The target was LiuR, a predicted MerR-family transcriptional regulator of the leucine degradation pathway from Pseudomonadota.

Target sequence: MPTSRWTISDLAQEFSITPRTIRFYEDQGIVSPAREGRQRVYAARDRARLKLALRGKRLGLQLSDIRALIDMYDGPGTTEPQLRSYLSVLNRHRESLSRQREDIDETLAEIAEQERQCLALLDGR

Starting antibody Fv, with VH and VL each numbered sequentially: VH: QVQLQQWGAGLLKPSETLSLTCAVYGGSLSNQFWSWIRQPPGKGLEWIGEIYNGEFTNYNPSLKSRVTMSVDTSKNQFSLKVSSVTAADTAVYFCARLLDSYGRMAVWGKGTTVTVSS VL: QSVLTQPPSASGTPGQRVSISCSGSSSDIFIGAVWWYQQLPGTAPKLLIFLNNQRPSGVPDRFSGSKSGTSASLAISGLRSEDEADYYCAAFDILSNSIVFGTGTKVTVL

The two are predicted to dock like this:
């Protein structure tokens, strides 16, 4: 790794987020930069934790689930209980998304039926 | 002690571009969030947006399509433009550092009254 | 659009305690830090509370902040005539990626 220190701007550019978002994760204790004058300096651990938080957000996890995920990675390494816990989170989220997809499919079918009915009325006047 | 001085045209016609400037004295623009906030007559505060190091802007979604902020580092100033103004843009406009880098202190400009005529 | 809702007004007599609520959501007040501004008539706002319950230097200790769930509260104990002002809460909303101000509360001293 060519560097082990990042500024807030470095991380914002790397992850395509705003410095305000990074400050939000600092307020939540997910990152804990050192202070050098008026500048925050993030270490490799902070970068890794930010990356995990952003992954959790992309997956639609709540902040509490995101913190649990990050704390699992900070432990003594990847263990079978940690992996099974992560699988449980992923499975719950997959089920939620599958239900949403089913609802979307049902809605699309209803729209198609209403369109057919409307077109029939227009043709029959 | 950081102080802000702001200026810009106070009377506009509909469809014109609002342009305001804020100068920072007694401190550097760097590593701070610099904001614009407006307050319509008799109403509350509305955050317009912020700029960090002249590189990162973050705008109120309801205004984003019309708002541009910029920095002139040589003059230690930051600016606001709002395009296509209407009467709804009539307000007092403030520049501010809402919280300093430690989150403990704020500084606000005195405000600029902007009126958009009919 | 994320909105922080405050009562439009609050009142008390000198020496009383007045509380101002600030109702938000899971994306702003619940997970973030809340700060408060005081705006005296005809002036720019000034920072009164930061990080939920911290006071900047020079702010009297009769001003206090708290936060519970999706709501925050500013309390003014020992109400004085100079406390007659508008008060705004503020928070960052992670969903809209925006700073949001509350609707504002006018405090009147009777």
């Amino acid at each position: 790794m060519p560097t082990s220190r990042w500024t807030i701007s470095d991380l914002a550019q790397e992850f395509s987020i705003t410095p305000r978002t990074i400050r939000f994760y600092e307020d939540q204790g997910i990152v804990s930069p050192a202070r050098e004058g008026r500048q925050r300096v993030y270490a490799a651990r902070d970068r890794a934790r930010l990356k995990l938080a952003l992954r959790g957000k992309r997956l639609g996890l709540q902040l509490s689930d995101i913190r649990a995920l990050i704390d699992m990675y900070d432990g003594p390494g990847t263990t079978e209980p940690q992996l099974r816990s992560y699988l449980s989170v992923l499975n719950r989220h997959r089920e939620s998304l599958s239900r949403q997809r089913e609802d979307i499919d049902e809605t699309l079918a209803e729209i198609a039926e209403q369109e057919r009915q409307c077109l029939a009325l227009l043709d029959g006047r | 002690q950081v102080q802000l001085q702001q200026w810009g045209a106070g009377l506009l016609k509909p469809s014109e571009t609002l342009s305001l400037t804020c100068a920072v004295y007694g401190g550097s623009l760097s590593n701070q969030f610099w904001s614009w906030i407006r307050q319509p007559p008799g109403k509350g505060l509305e955050w317009i947006g912020e700029i960090y190091n002249g590189e990162f802007t973050n705008y109120n979604p309801s205004l984003k399509s019309r708002v541009t902020m910029s920095v002139d580092t040589s003059k230690n100033q930051f600016s606001l433009k709002v395009s296509s103004v209407t009467a709804a843009d009539t307000a007092v406009y403030f520049c501010a550092r809402l919280l300093d880098s430690y989150g403990r202190m704020a500084v606000w400009g005195k405000g600029t009254t902007v009126t958009v005529s009919s | 659009q994320s909105v922080l809702t405050q009562p439009p007004s609050a009142s008390g007599t000198p020496g009383q305690r007045v509380s101002i609520s600030c109702s938000g959501s899971s994306s702003d007040i619940f997970i973030g830090a809340v700060w408060w501004y005081q705006q005296l008539p005809g002036t720019a706002p000034k920072l009164l509370i930061f990080l939920n319950n911290q006071r900047p230097s020079g702010v009297p200790d009769r001003f206090s902040g708290s936060k519970s769930g999706t709501s925050a509260s500013l309390a003014i104990s020992g109400l004085r005539s100079e406390d007659e002002a508008d008060y705004y809460c503020a928070a960052f909303d992670i969903l809209s990626n925006s700073i949001v101000f509350g609707t504002g509360t006018k405090v009147t001293v009777l």

All structures and binding effects described here were predicted by computation, and none is an experimental finding.

## Candidate 1: VH Glu50Trp

VH Glu50, in CDR-H2, formed a salt bridge with target Arg20. Applied to the starting design, the first incumbent, its substitution by tryptophan was predicted to disfavor binding. The variant could not be placed reliably on the target, so its contacts were unknown. A bulky, neutral indole cannot replace a carboxylate's charge pairing with arginine, which probably explained the loss.

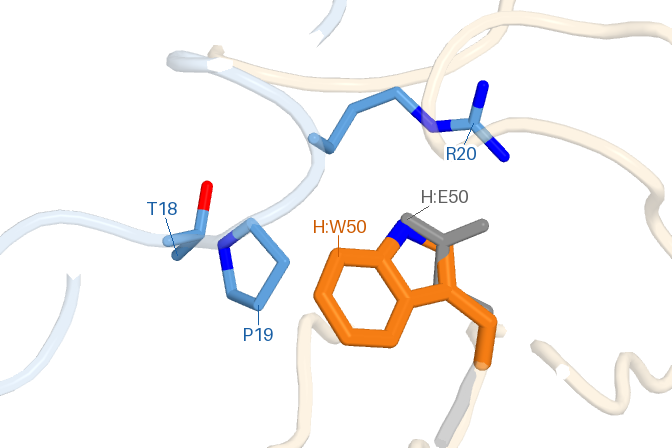
VH Glu50Trp overlaid on the incumbent's pose, with the old side chain gray, the new one orange, and target Thr18, Pro19 and Arg20 blue. Only one of the repeated predictions is pictured each time, with dashes for its possible hydrogen bonds; only those that persist from model to model count as bonds in the text.

## Candidate 2: VH Asn53Met

Methionine replaced VH Asn53, a CDR-H2 residue that only grazed target Ser9. The variant showed poorer predicted binding and gave no dependable model of the complex. So marginal a contact did not explain the result, although asparagine may have supported the loop's shape.

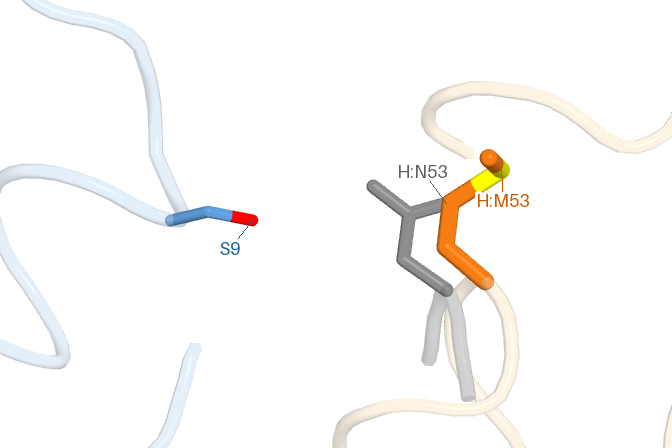
VH Asn53Met beside target Ser9.

## Candidate 3: VH Tyr52Met and VL Ile99Thr

VH Tyr52 rested against target Ile8 and Pro19, while VL Ile99 just brushed target Arg20. Against the incumbent, changing them to methionine and threonine, respectively, was predicted to leave the Fv a poorer binder. The new contacts were uncertain. Losing a flat ring from a hydrophobic patch was a plausible cause, but neither substitution was tested alone.

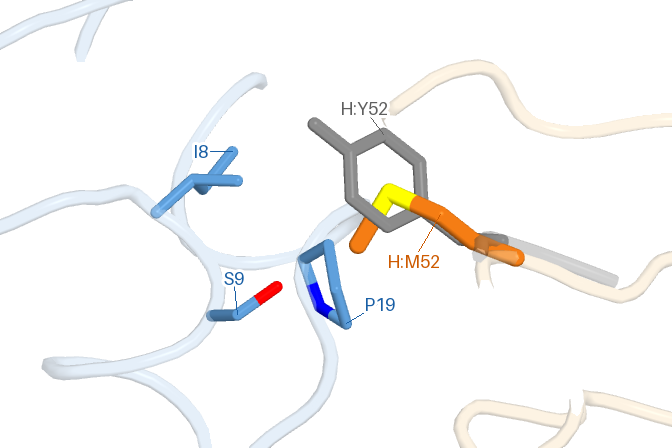
VH Tyr52Met overlaid on the incumbent's pose, near target Ile8, Ser9 and Pro19.

## Candidate 4: VH Glu50Lys

This substitution reversed the charge of VH Glu50, the salt-bridge partner of target Arg20. Judged against the incumbent, the variant's modelled hold was looser. No trustworthy binding geometry emerged. Lysine might have repelled the arginine, but since neutral tryptophan also fared worse, the missing negative charge was the simpler shared explanation.

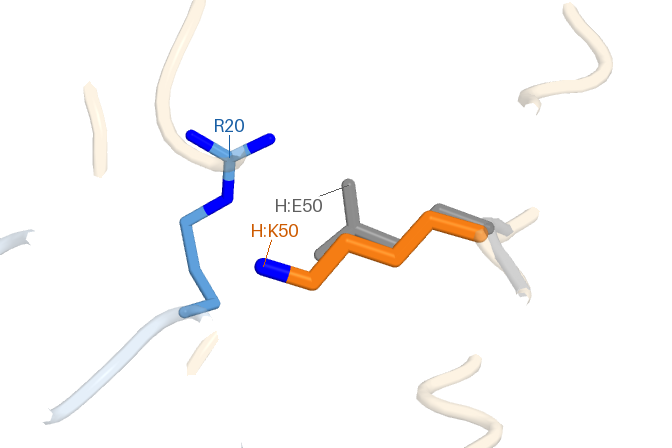
VH Glu50Lys overlaid on the incumbent's pose, beside target Arg20.

## Candidate 5: VL Phe92Ala

VL Phe92, in CDR-L3, lay against target Arg20 and Phe24. Trimming it to alanine was computed to disfavor binding, and the variant's placement was unresolved. An aromatic ring can cover both an arginine side chain and another ring, and a lone methyl group probably left much of that surface bare.

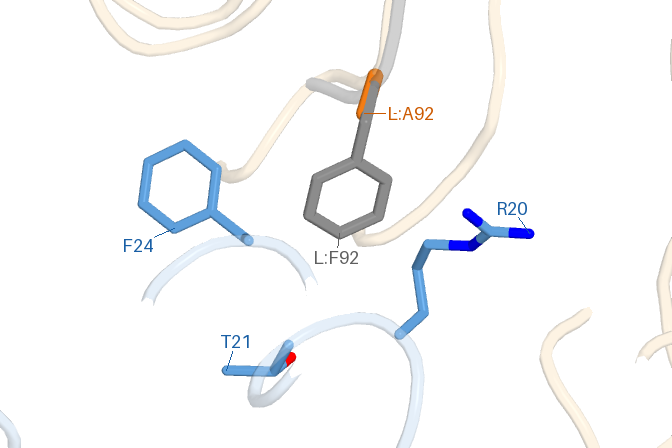
VL Phe92Ala overlaid on the incumbent's pose, near target Arg20, Thr21 and Phe24.

## Candidate 6: VH Glu50Met and VH Phe56Leu

Methionine replaced VH Glu50, which paired with target Arg20, and leucine replaced VH Phe56, which covered target Ser9, Ala12, Gln13 and Pro19. The double variant showed poorer predicted binding, with no reliable contacts to inspect. The result again fitted a need for an acid at VH position 50, so the leucine's own effect remained unknown.

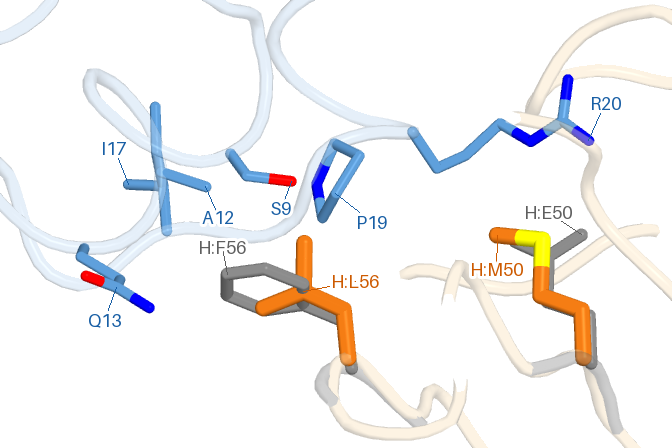
VH Phe56Leu and Glu50Met overlaid on the incumbent's pose, near target Ser9, Ala12, Gln13, Pro19 and Arg20.

## Candidate 7: VH Ser101Asp

VH Ser101, in CDR-H3, hydrogen-bonded through its backbone to target Arg40. Aspartate here was predicted to make the Fv a better binder, and this candidate became the incumbent.

VH Asp101 formed salt bridges with target Arg23, Arg35 and Arg40, and its backbone bonded to Arg23 and Arg40. Placing an acid among these arginines apparently outweighed the loss of a hydrogen bond from VH Tyr102 to the backbone of target Gly37.

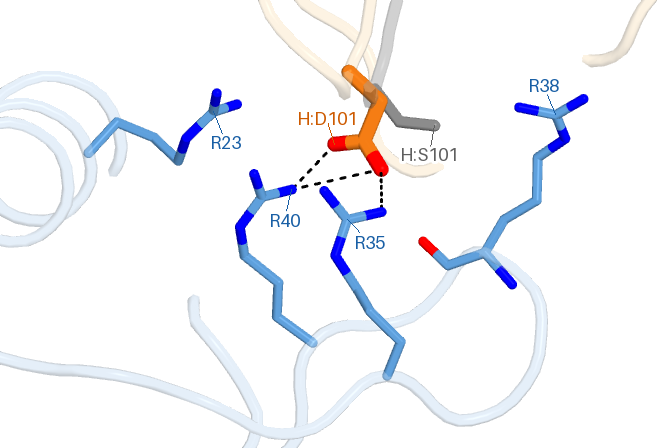
VH Ser101Asp among target Arg23, Arg35, Arg38 and Arg40.

## Candidate 8: VH Arg104Ala

Alanine replaced VH Arg104, a CDR-H3 residue with no persistent target contact. The variant's predicted hold was neither appreciably firmer nor looser, and the incumbent stayed. Alanine likewise made no lasting contact, and VH Asp101 lost its backbone bond to target Arg40. Neither that bond nor the long VH side chain seemed essential.

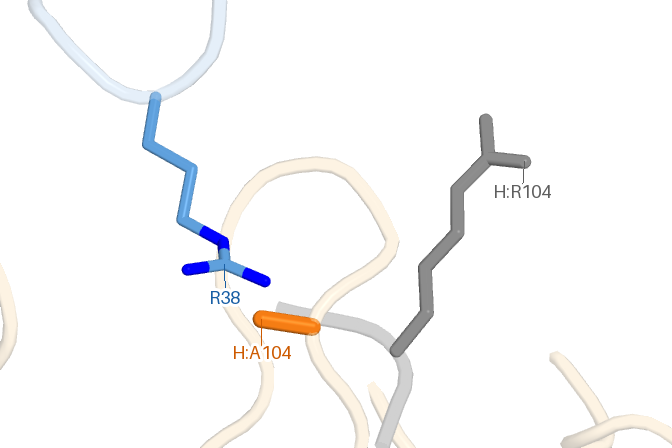
VH Arg104Ala near target Arg38, with the incumbent overlaid on the new pose.

## Candidate 9: VH Asn31Asp and VL Asn97Pro

VH Asn31 skimmed target Arg38 and Gln39, and VL Asn97 hydrogen-bonded to target Thr21. Applied to the incumbent, the aspartate and proline substitutions were together roughly binding-neutral in the prediction, and neither was kept.

VH Asp31 lightly touched target Gln39. VL Pro97 lost the hydrogen bond and only grazed target Thr21, against which VL Phe92 now packed. That packing may have compensated, or the two substitutions may have offset each other.

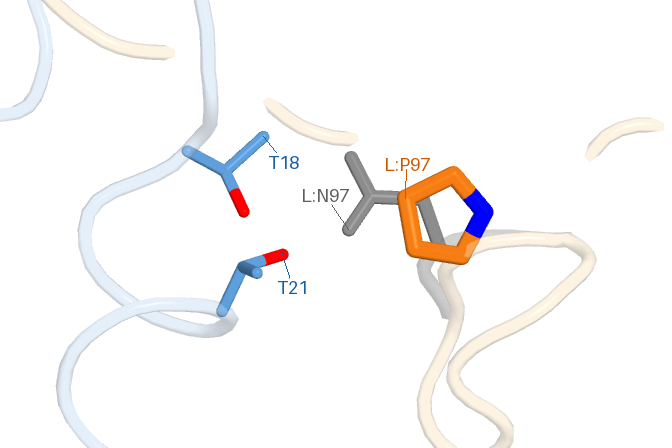
VL Asn97Pro beside target Thr18 and Thr21.

## Candidate 10: VH Phe33Asn and VL Gly32Asn

Asparagine replaced both VH Phe33, which sat against target Pro19, Arg20 and Arg23, and VL Gly32, which scarcely reached target Phe24 and Gln28. The variant showed far poorer predicted binding and could not be positioned with confidence. Removing a central ring could have cost packing, while adding a side chain at the glycine could have crowded or strained CDR-L1. The two effects could not be separated.

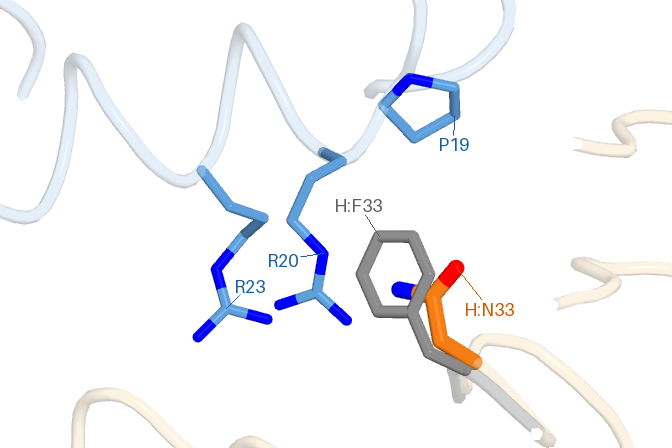
VH Phe33Asn overlaid on the incumbent's pose, near target Pro19, Arg20 and Arg23.

## Candidate 11: VH Arg104Ala and VL Asn97Glu

VH Arg104, without a stable target contact, again became alanine, while VL Asn97, hydrogen-bonded to target Thr21, became glutamate. The pair was predicted to make the Fv a better binder than the incumbent, and both were carried forward.

VL Glu97 kept the bond to target Thr21, and VH Ala104 remained disengaged. VH Asn31 settled against target Gln39, while VH Asp101 lost its salt bridge to target Arg35 and its backbone bond to Arg40. Since the alanine alone had changed little, glutamate was the likelier contributor, at least in this pairing. It may have accepted the hydrogen bond better or complemented the basic surface, but the contacts did not settle why.

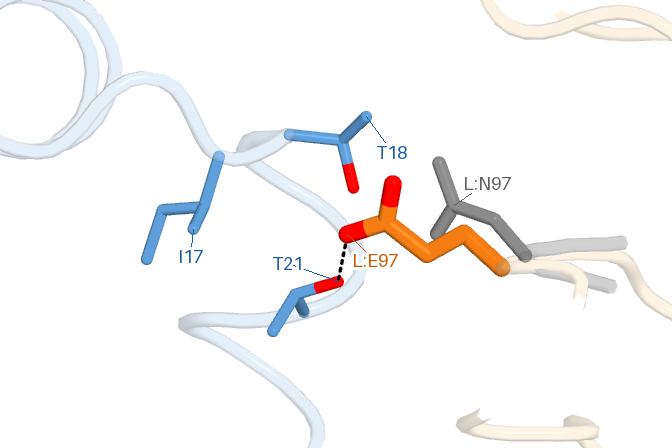
VL Asn97Glu beside target Ile17, Thr18 and Thr21.

## Candidate 12: VH Asp101Trp

Tryptophan replaced VH Asp101, which at this stage formed salt bridges with target Arg23 and Arg40. Judged against the incumbent, the variant's computed hold was far looser. The indole leaned on target Arg40, but both salt bridges were gone. With aspartate ahead of both small serine and large tryptophan, this site appeared to reward negative charge.

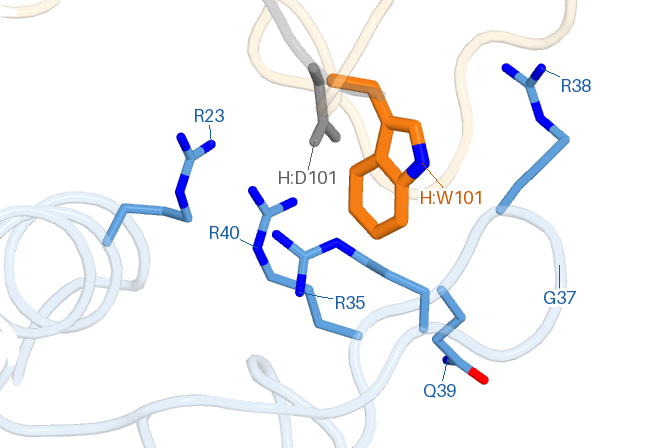
VH Asp101Trp among target Arg23, Arg35 and Gly37 through Arg40.

## Candidate 13: VL Ile31Pro

VL Ile31, in CDR-L1, made hydrophobic contact with target Phe24 and Leu63. Its substitution by proline was predicted to favor binding, and the variant became the incumbent.

Proline itself had no consistent target contact. Elsewhere, VL Ile94 gained packing against target Tyr25, and VH Glu50 lost packing against target Arg20 while keeping the salt bridge. Proline restricts the backbone and may have steadied a useful loop shape, though the contacts alone did not explain the gain.

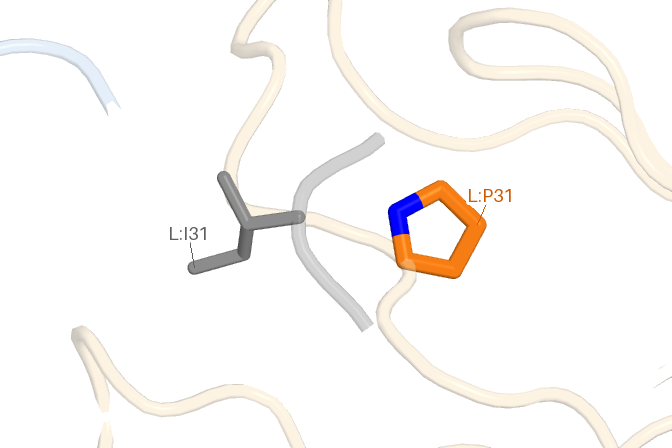
VL Ile31Pro with the previous incumbent overlaid on the new pose and no target residue close enough to draw.

## Candidate 14: VH Phe33Tyr

This substitution added a hydroxyl to VH Phe33, the CDR-H1 ring lying on target Pro19, Arg20 and Arg23. The variant showed poorer predicted binding and was set aside. Tyrosine still touched target Pro19 and Arg20 and hydrogen-bonded to the latter's backbone, but no longer packed against Arg23. The new bond probably did not repay the lost packing and the cost of removing water from the hydroxyl.

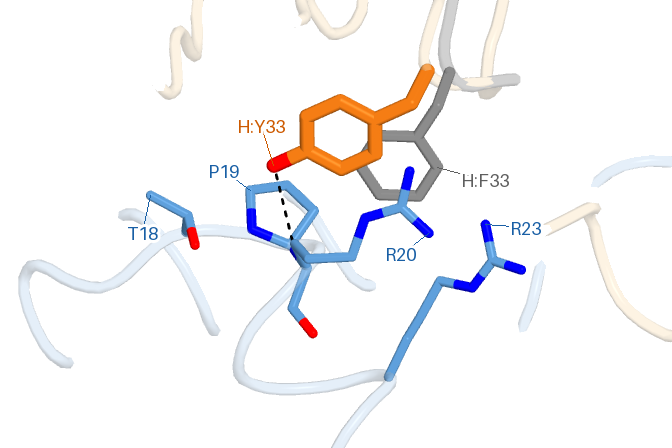
VH Phe33Tyr beside target Thr18, Pro19, Arg20 and Arg23.

## The resulting design

Candidate 13 was best overall, carrying VH Ser101Asp and Arg104Ala with VL Ile31Pro and Asn97Glu. Its predicted binding was far better than the starting design's, and its interface was modelled with moderate confidence.

Final sequence: VH: QVQLQQWGAGLLKPSETLSLTCAVYGGSLSNQFWSWIRQPPGKGLEWIGEIYNGEFTNYNPSLKSRVTMSVDTSKNQFSLKVSSVTAADTAVYFCARLLDDYGAMAVWGKGTTVTVSS VL: QSVLTQPPSASGTPGQRVSISCSGSSSDIFPGAVWWYQQLPGTAPKLLIFLNNQRPSGVPDRFSGSKSGTSASLAISGLRSEDEADYYCAAFDILSESIVFGTGTKVTVL

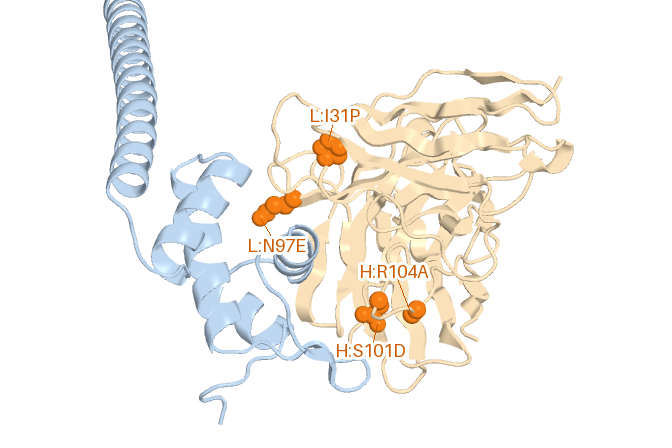
The final complex, with the target pale blue, the binder pale orange and side chains that differ from the start as orange spheres.

The predictions favored acids facing the target's arginines: VH Glu50 at Arg20 and VH Asp101 at Arg40. They also favored phenylalanine nearby, with VH Phe33 on target Pro19, Arg20 and Arg23, and VL Phe92 on target Arg20, Thr21 and Phe24. VH Tyr52 and Phe56 extended the aromatic cover around target Pro19, and VL Ile29 and Ile94 lay against target Phe24, although none of these four was varied alone. Proline was preferred at VL position 31, as was a hydrogen-bonding glutamate at VL position 97 alongside VH Ala104.

The predictions argued against removing either VH acid, trimming VL Phe92, adding a hydroxyl to VH Phe33 or replacing VH Asn53 with methionine.